User: Which surface of the target does this nanobody cover? The target is a putative pterin-4-alpha-carbinolamine dehydratase from Chloroflexota.

Target sequence: MPAELVKLADEEVQAHLKRLPHWEIDNGMLQRRFTLPSFPSTMFFACAVAHVAEVGQHHPDLNISYNNIAVRFVTHTAGGITVKDFEMAQKVDELWNTFD

Starting nanobody: EVQLVESGGGVVQPGRSLRLSCAASGFTLYLYFMHWVRQAPGKGLEWIGNILSVFPAEYNPSLKSLVTISRDDSTNTLYLQMNSLRAEDTAIYYCAREDDDAEYNQKGVDNLDSWGKGTLVTVSS

Folding the sequences together gives this model.
């Protein structure tokens, strides 16, 4: 992984999205929405995401509405989306695969 | 100028392991889908796998247990580790860079825009 985080060009972002088919770019951020069976399970997933983010030292915006959670990544210090946002999105997907 | 140079091929005995290298110049290898592809004598191209950025490598299911793709970003070099080689693994091995246009092609050879000249691997006793 590069030592310095650099904002990805739009074409590079689109290439990376090919590996994350459930993620999209929304308002300049890398986002995926998840729906869970209940509010408590949604809050549990949110806490699990928070743990993954703390380990990775890169934290998303979380928007929780009842059974729905939107997870959004961007790298503010780079002014856009970097490979770190994609790394964290991949880790969230891996976490999600354990919630079945 | 985009250049890809494969190396590490040669004659090896069955059952041995071999690591191929692909030195890339003119672009940052990390930011592109990079592929390994092989062509056995008299056969068509066979996709081996690819790697991109922070994501795990993806492999042709028929070869997944026999190969590992890796990368050294500090030297801009792509690797293919092959284990338990068999006579049917005799082929010219290529590294290739995926075209970055809008068409999706993660698991095939159709949109590869830059190729190396290949390195020959011969597996014989």
């Amino acid at each position: 992984m590069p030592a310095e985080l650099v904002k990805l060009a739009d074409e590079e972002v689109q290439a990376h999205l090919k590996r994350l088919p459930h993620w999209e770019i929304d308002n300049g951020m890398l986002q995926r929405r998840f729906t869970l069976p209940s509010f408590p399970s949604t809050m549990f997933f949110a806490c699990a995401v928070a743990h993954v983010a703390e380990v990775g030292q890169h934290h998303p915006d979380l928007n929780i509405s009842y059974n729905n959670i939107a997870v959004r990544f961007v790298t503010h210090t780079a002014g856009g989306i970097t490979v770190k946002d994609f790394e964290m999105a991949q880790k969230v997907d891996e976490l999600w695969n354990t919630f079945d | 100028e985009v250049q890809l140079v494969e190396s590490g091929g040669g004659v090896v005995q069955p059952g041995r392991s071999l690591r191929l290298s692909c030195a890339a110049s003119g672009f940052t290898l990390y930011l592109y889908f990079m592929h390994w592809v092989r062509q056995a004598p008299g056969k068509g191209l066979e996709w081996i796998g690819n790697i991109l950025s922070v994501f795990p490598a993806e492999y042709n299911p028929s070869l997944k247990s026999l190969v590992t793709i890796s990368r050294d970003d500090s030297t801009n070099t792509l690797y293919l580790q092959m284990n338990s080689l068999r006579a049917e693994d005799t082929a010219i091995y290529y590294c290739a860079r995926e075209d970055d246009d809008a068409e999706y092609n993660q698991k095939g050879v159709d949109n590869l825009d830059s190729w190396g000249k290949g390195t020959l691997v011969t597996v014989s006793s």

Reply: It covers parts of two helices, one bearing Ala15, His16, Lys18 and Arg19, the other Val83, Phe86, Glu87 and Gln90, plus the target's N-terminus. Numbering is sequential along each chain, not by an antibody scheme. All structures and outcomes here are computed predictions about the interface, not measurements.

User: What does the first step, L52H with E103R, do?

Reply: Predicted affinity decreases sharply. In the starting design, CDR2's Leu52 rests against target His16, and CDR3's Glu103 grazes target Lys18. The variant cannot be placed reliably, and neither substitution can be singled out.

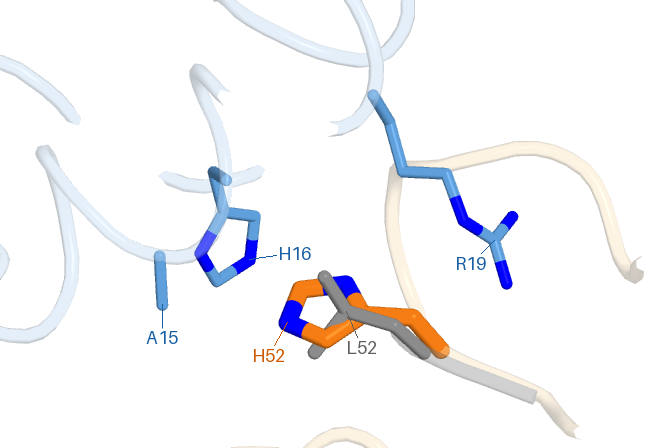
L52H is overlaid on the earlier pose, with the old side chain gray, the new one orange, and target Ala15, His16 and Arg19 blue. Here and below, any dashes link polar atoms that lie close in one sampled model; the description keeps to bonds found in a majority of the models.

User: And E58N?

Reply: This is expected to be a weaker binder. CDR2's Glu58 forms a salt bridge with target Arg19. Neutral asparagine cannot, a plausible cause, although its placement is uncertain.

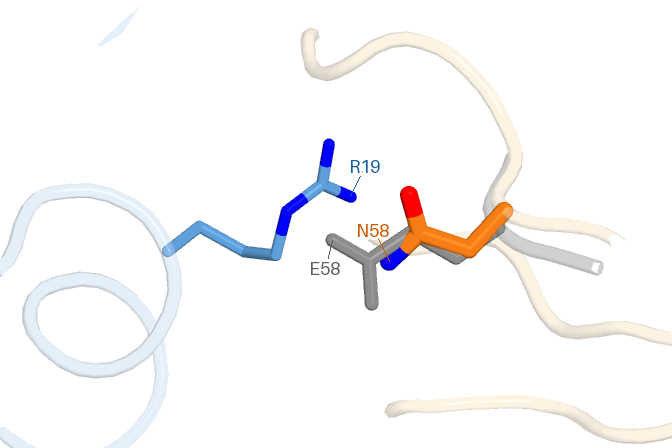
E58N is shown beside target Arg19.

User: What about D101W?

Reply: Predicted affinity is essentially unchanged. CDR3's Asp101 has no stable contact, while tryptophan meets target Glu11 without evident benefit. The starting design remains the current lead.

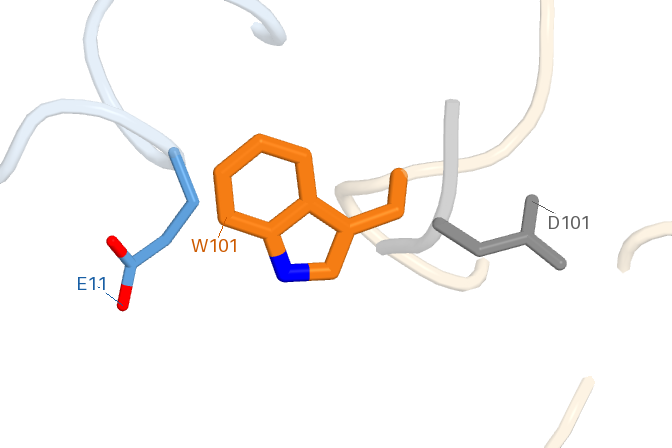
D101W is shown with target Glu11.

User: F33L together with E58N?

Reply: The pair is much less likely to bind, by the model. CDR1's Phe33 lies against target Ala15, Lys18 and Arg19, and the variant has no dependable pose. It fares worse than E58N alone, suggesting that leucine adds a cost here.

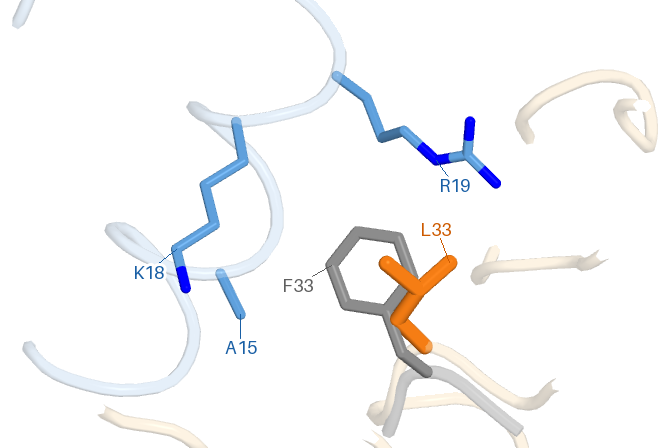
F33L appears with target Ala15, Lys18 and Arg19.

User: How about F55W and Y104F?

Reply: A far weaker binder is expected. CDR2's Phe55 nestles among target His16, Arg19, Leu20, Phe86 and Gln90, while CDR3's Tyr104 meets target Lys18. Tryptophan may be too bulky, but the new contacts are unresolved, and the lost tyrosine hydroxyl could also matter.

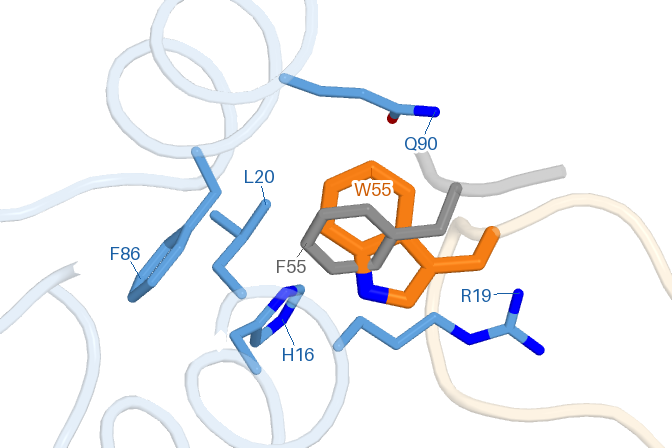
F55W is drawn among target His16, Arg19, Leu20, Phe86 and Gln90.

User: S53N with E103G?

Reply: Predicted affinity decreases greatly. CDR2's Ser53 hydrogen-bonds to target His16, and binder Glu103 brushes target Lys18. Asparagine might crowd the histidine, or glycine loosen CDR3, but no trustworthy pose settles it.

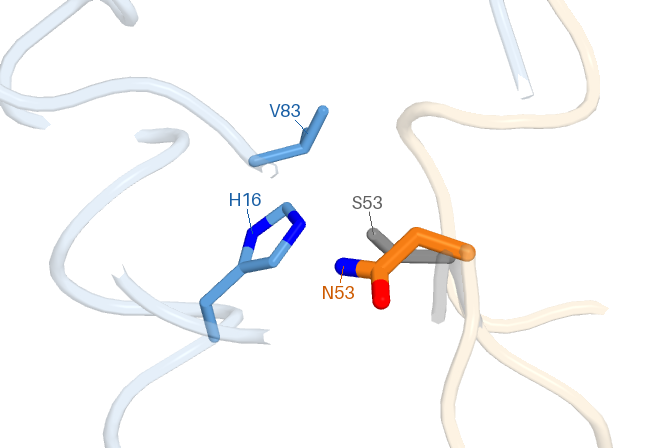
S53N is overlaid on the earlier pose near target His16 and Val83.

User: What do Q106P and V109P do?

Reply: By the model, binding is about equally likely. In CDR3, position 106 loses its faint contact with target Lys18 and Arg19, position 109 still has no steady partner, and Asp100 now meets target Glu11. Neither proline is kept.

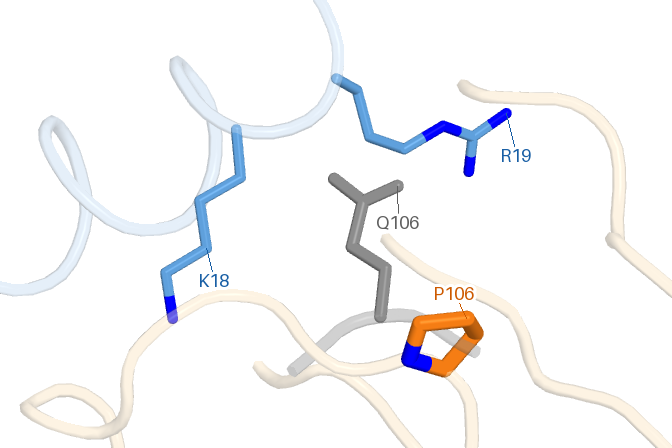
Q106P is shown near target Lys18 and Arg19.

User: And Y30I?

Reply: It is expected to be a much weaker binder. CDR1's Tyr30 lies against target Met1, Pro2 and Val83. Shorter, branched isoleucine may not replace that broad ring, though its position is uncertain.

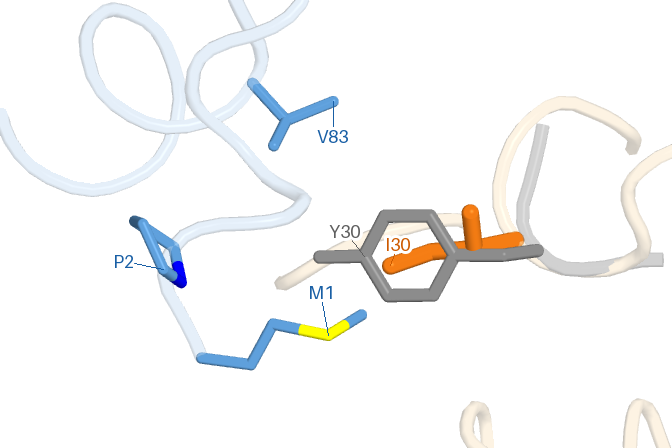
Y30I appears with target Met1, Pro2 and Val83.

User: What about L31Y?

Reply: Predicted affinity increases, making this the current lead. CDR1's Leu31 only skims target Leu8, Glu12, His16 and Val83, whereas tyrosine settles against Leu8 and Val83. Its longer reach probably fills this hydrophobic patch better.

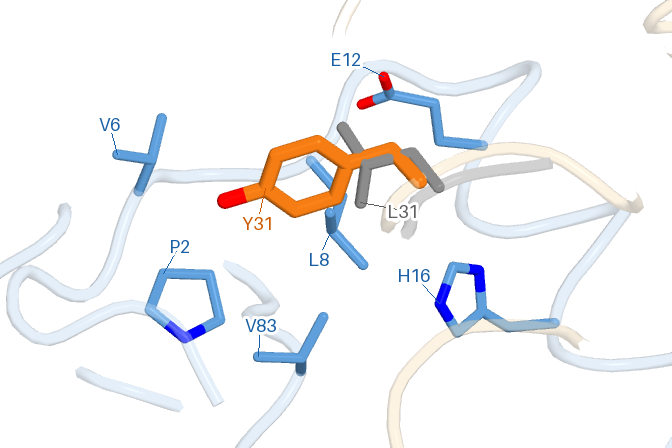
L31Y is drawn with nearby target residues, including Leu8, Glu12, His16 and Val83.

User: D100P with D101Y?

Reply: This is expected to be a stronger binder, and both substitutions join the current lead. Binder Asp100 hardly reaches target Glu11; proline contacts Glu11 and Ala15, with a backbone hydrogen bond to Lys18. Binder Tyr101 adds contact with target Glu11 and Gln14. Removing two negative charges near Glu11 may help, though D101W removes one without benefit.

Elsewhere, binder Tyr30 shifts from target Met1 and Pro2 to Ala3. Binder Tyr31 hydrogen-bonds to Ala3's backbone and meets target Glu12, while binder Asn50 loses its hydrogen bond to target Arg19.

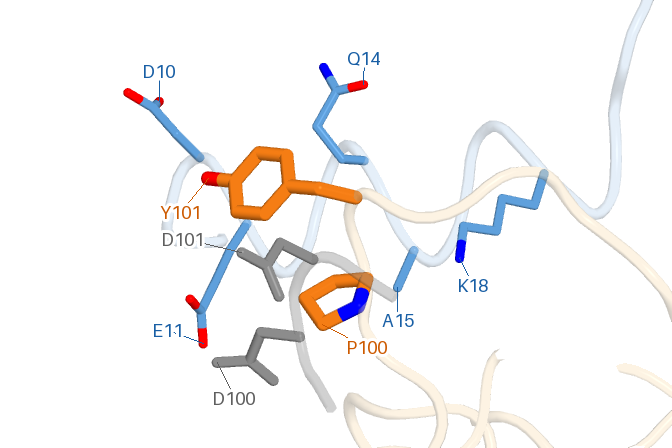
D100P and D101Y appear with target Asp10, Glu11, Gln14, Ala15 and Lys18.

User: What happens with S53A?

Reply: Binding becomes much less likely, by the model. Alanine keeps serine's packing against target His16 and Val83 but loses the hydrogen bond to His16, which points to the hydroxyl as the important feature.

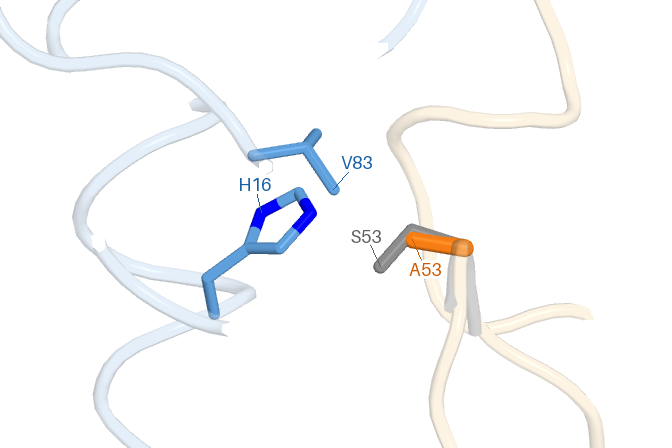
S53A is shown beside target His16 and Val83.

User: L52W and F55W together?

Reply: Predicted affinity decreases steeply. Binder Leu52 touches target His16, and binder Phe55 spans both helices. Two tryptophans may overcrowd this region, but the model finds no convincing arrangement to inspect.

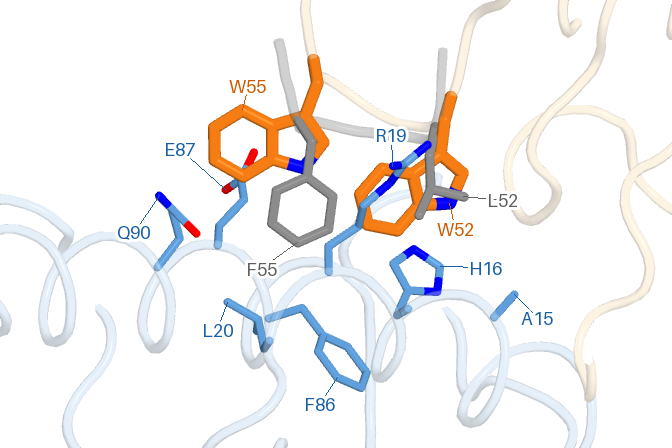
L52W and F55W are drawn with target residues including His16, Arg19, Leu20 and Phe86.

User: And Y30H?

Reply: A weaker binder is expected. Tyrosine rests on target Ala3 and Val83, whereas the smaller, more polar histidine only grazes them and Glu4. Binder Phe55 also loses target Phe86, and binder Glu58 loses its packing and salt bridge with target Arg19, suggesting a wider shift.

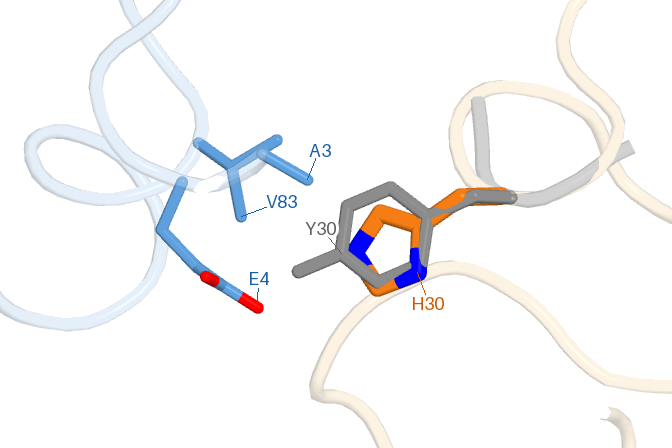
Y30H appears near target Ala3, Glu4 and Val83.

User: How about Y31A with L52I?

Reply: The model makes this far less likely to bind. Binder Ala31 keeps only target Glu12, losing Leu8, Val83 and the hydrogen bond to Ala3, and binder residues 30, 53 and 54 also shed contacts. Binder Ile52 adds target Ala15 and Arg19, and binder Asn50 regains its hydrogen bond. The missing tyrosine plausibly outweighs these gains, but this step does not isolate it.

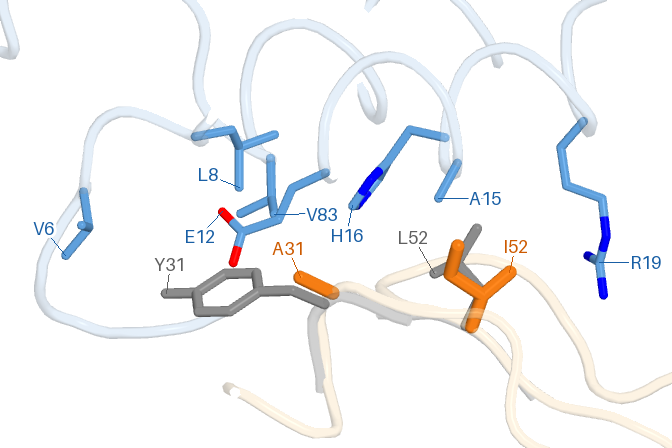
Y31A and L52I are shown with target residues including Leu8, Glu12, His16, Arg19 and Val83.

User: F55E with E58Q?

Reply: There is a large decrease in predicted affinity. A charge replaces the ring beside target Leu20 and Phe86, and glutamine cannot keep the salt bridge to target Arg19. Either could hurt, and the variant's pose is unresolved.

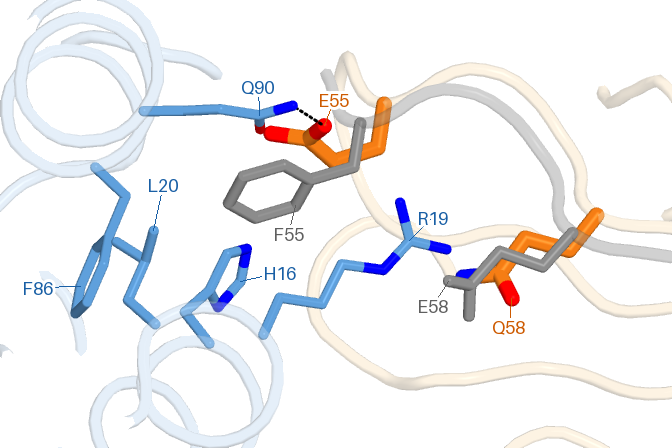
F55E and E58Q appear with target His16, Arg19, Leu20, Phe86 and Gln90.

User: And Y32F with F33A?

Reply: This is expected to be a much stronger binder, and it becomes the current lead. In CDR1, Phe32 keeps tyrosine's packing against target Glu11 and Glu12 without its hydrogen bond to Glu11. Ala33 merely brushes target Arg19, where phenylalanine lay against Lys18 and Arg19.

Target Arg19 gains packing from binder Leu52 and a salt bridge from Glu98, while losing Glu58's packing and Pro56's backbone hydrogen bond. Binder Phe55 trades target Phe86 for His16. Alanine may give Arg19 room to resettle, but neither substitution is tested alone.

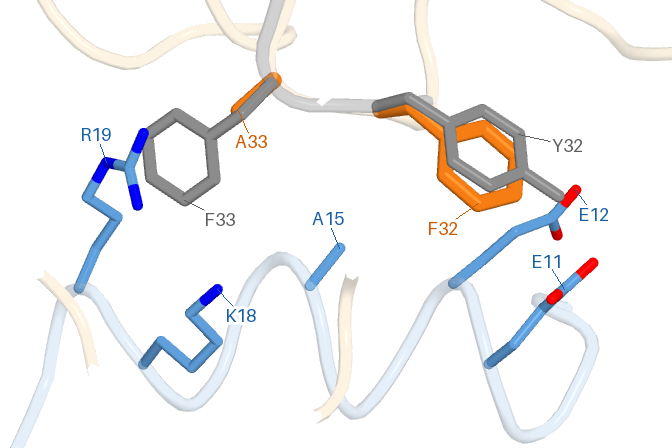
Y32F and F33A are drawn with target Glu11, Glu12, Ala15, Lys18 and Arg19.

User: Which design ranks highest overall, and what does this target want?

Reply: The highest-ranked design carries L31Y, Y32F, F33A, D100P and D101Y, with a confidently modelled interface and much higher predicted affinity than the start.

Its sequence: EVQLVESGGGVVQPGRSLRLSCAASGFTLYYFAMHWVRQAPGKGLEWIGNILSVFPAEYNPSLKSLVTISRDDSTNTLYLQMNSLRAEDTAIYYCAREDPYAEYNQKGVDNLDSWGKGTLVTVSS

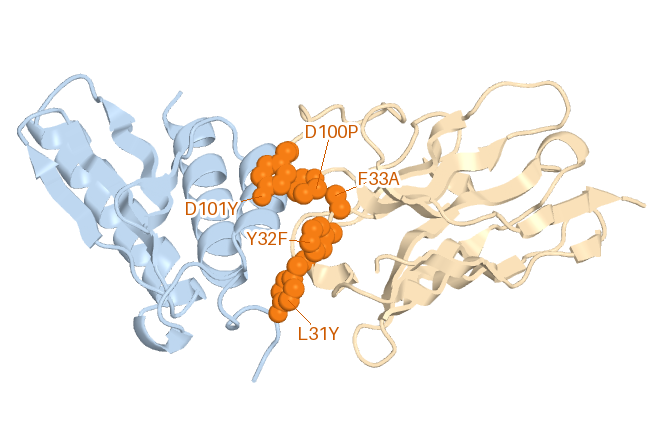
The whole complex shows the target in pale blue and the binder in pale orange, with side chains that differ from the start as orange spheres.

The predictions favor tyrosines at binder positions 30 and 31, covering the patch formed by target Ala3, Leu8 and Val83. In CDR2, they favor a small hydroxyl at 53 for target His16, with Leu52 and Phe55 retained around target His16 and Arg19. Two pairs are favored as units: Phe32 with a small Ala33, and Pro100 with Tyr101 against target Glu11, Gln14 and Ala15. Binder Glu98, never varied, supplies a negative charge for target Lys18 and Arg19.

The predictions disfavor isoleucine or histidine at binder position 30, alanine at 53 and, in the starting design, asparagine at 58. Every variant replacing Leu52 or Phe55 also fares far worse, though always with two substitutions at once. Extra bulk or an added contact does not by itself ensure higher predicted affinity.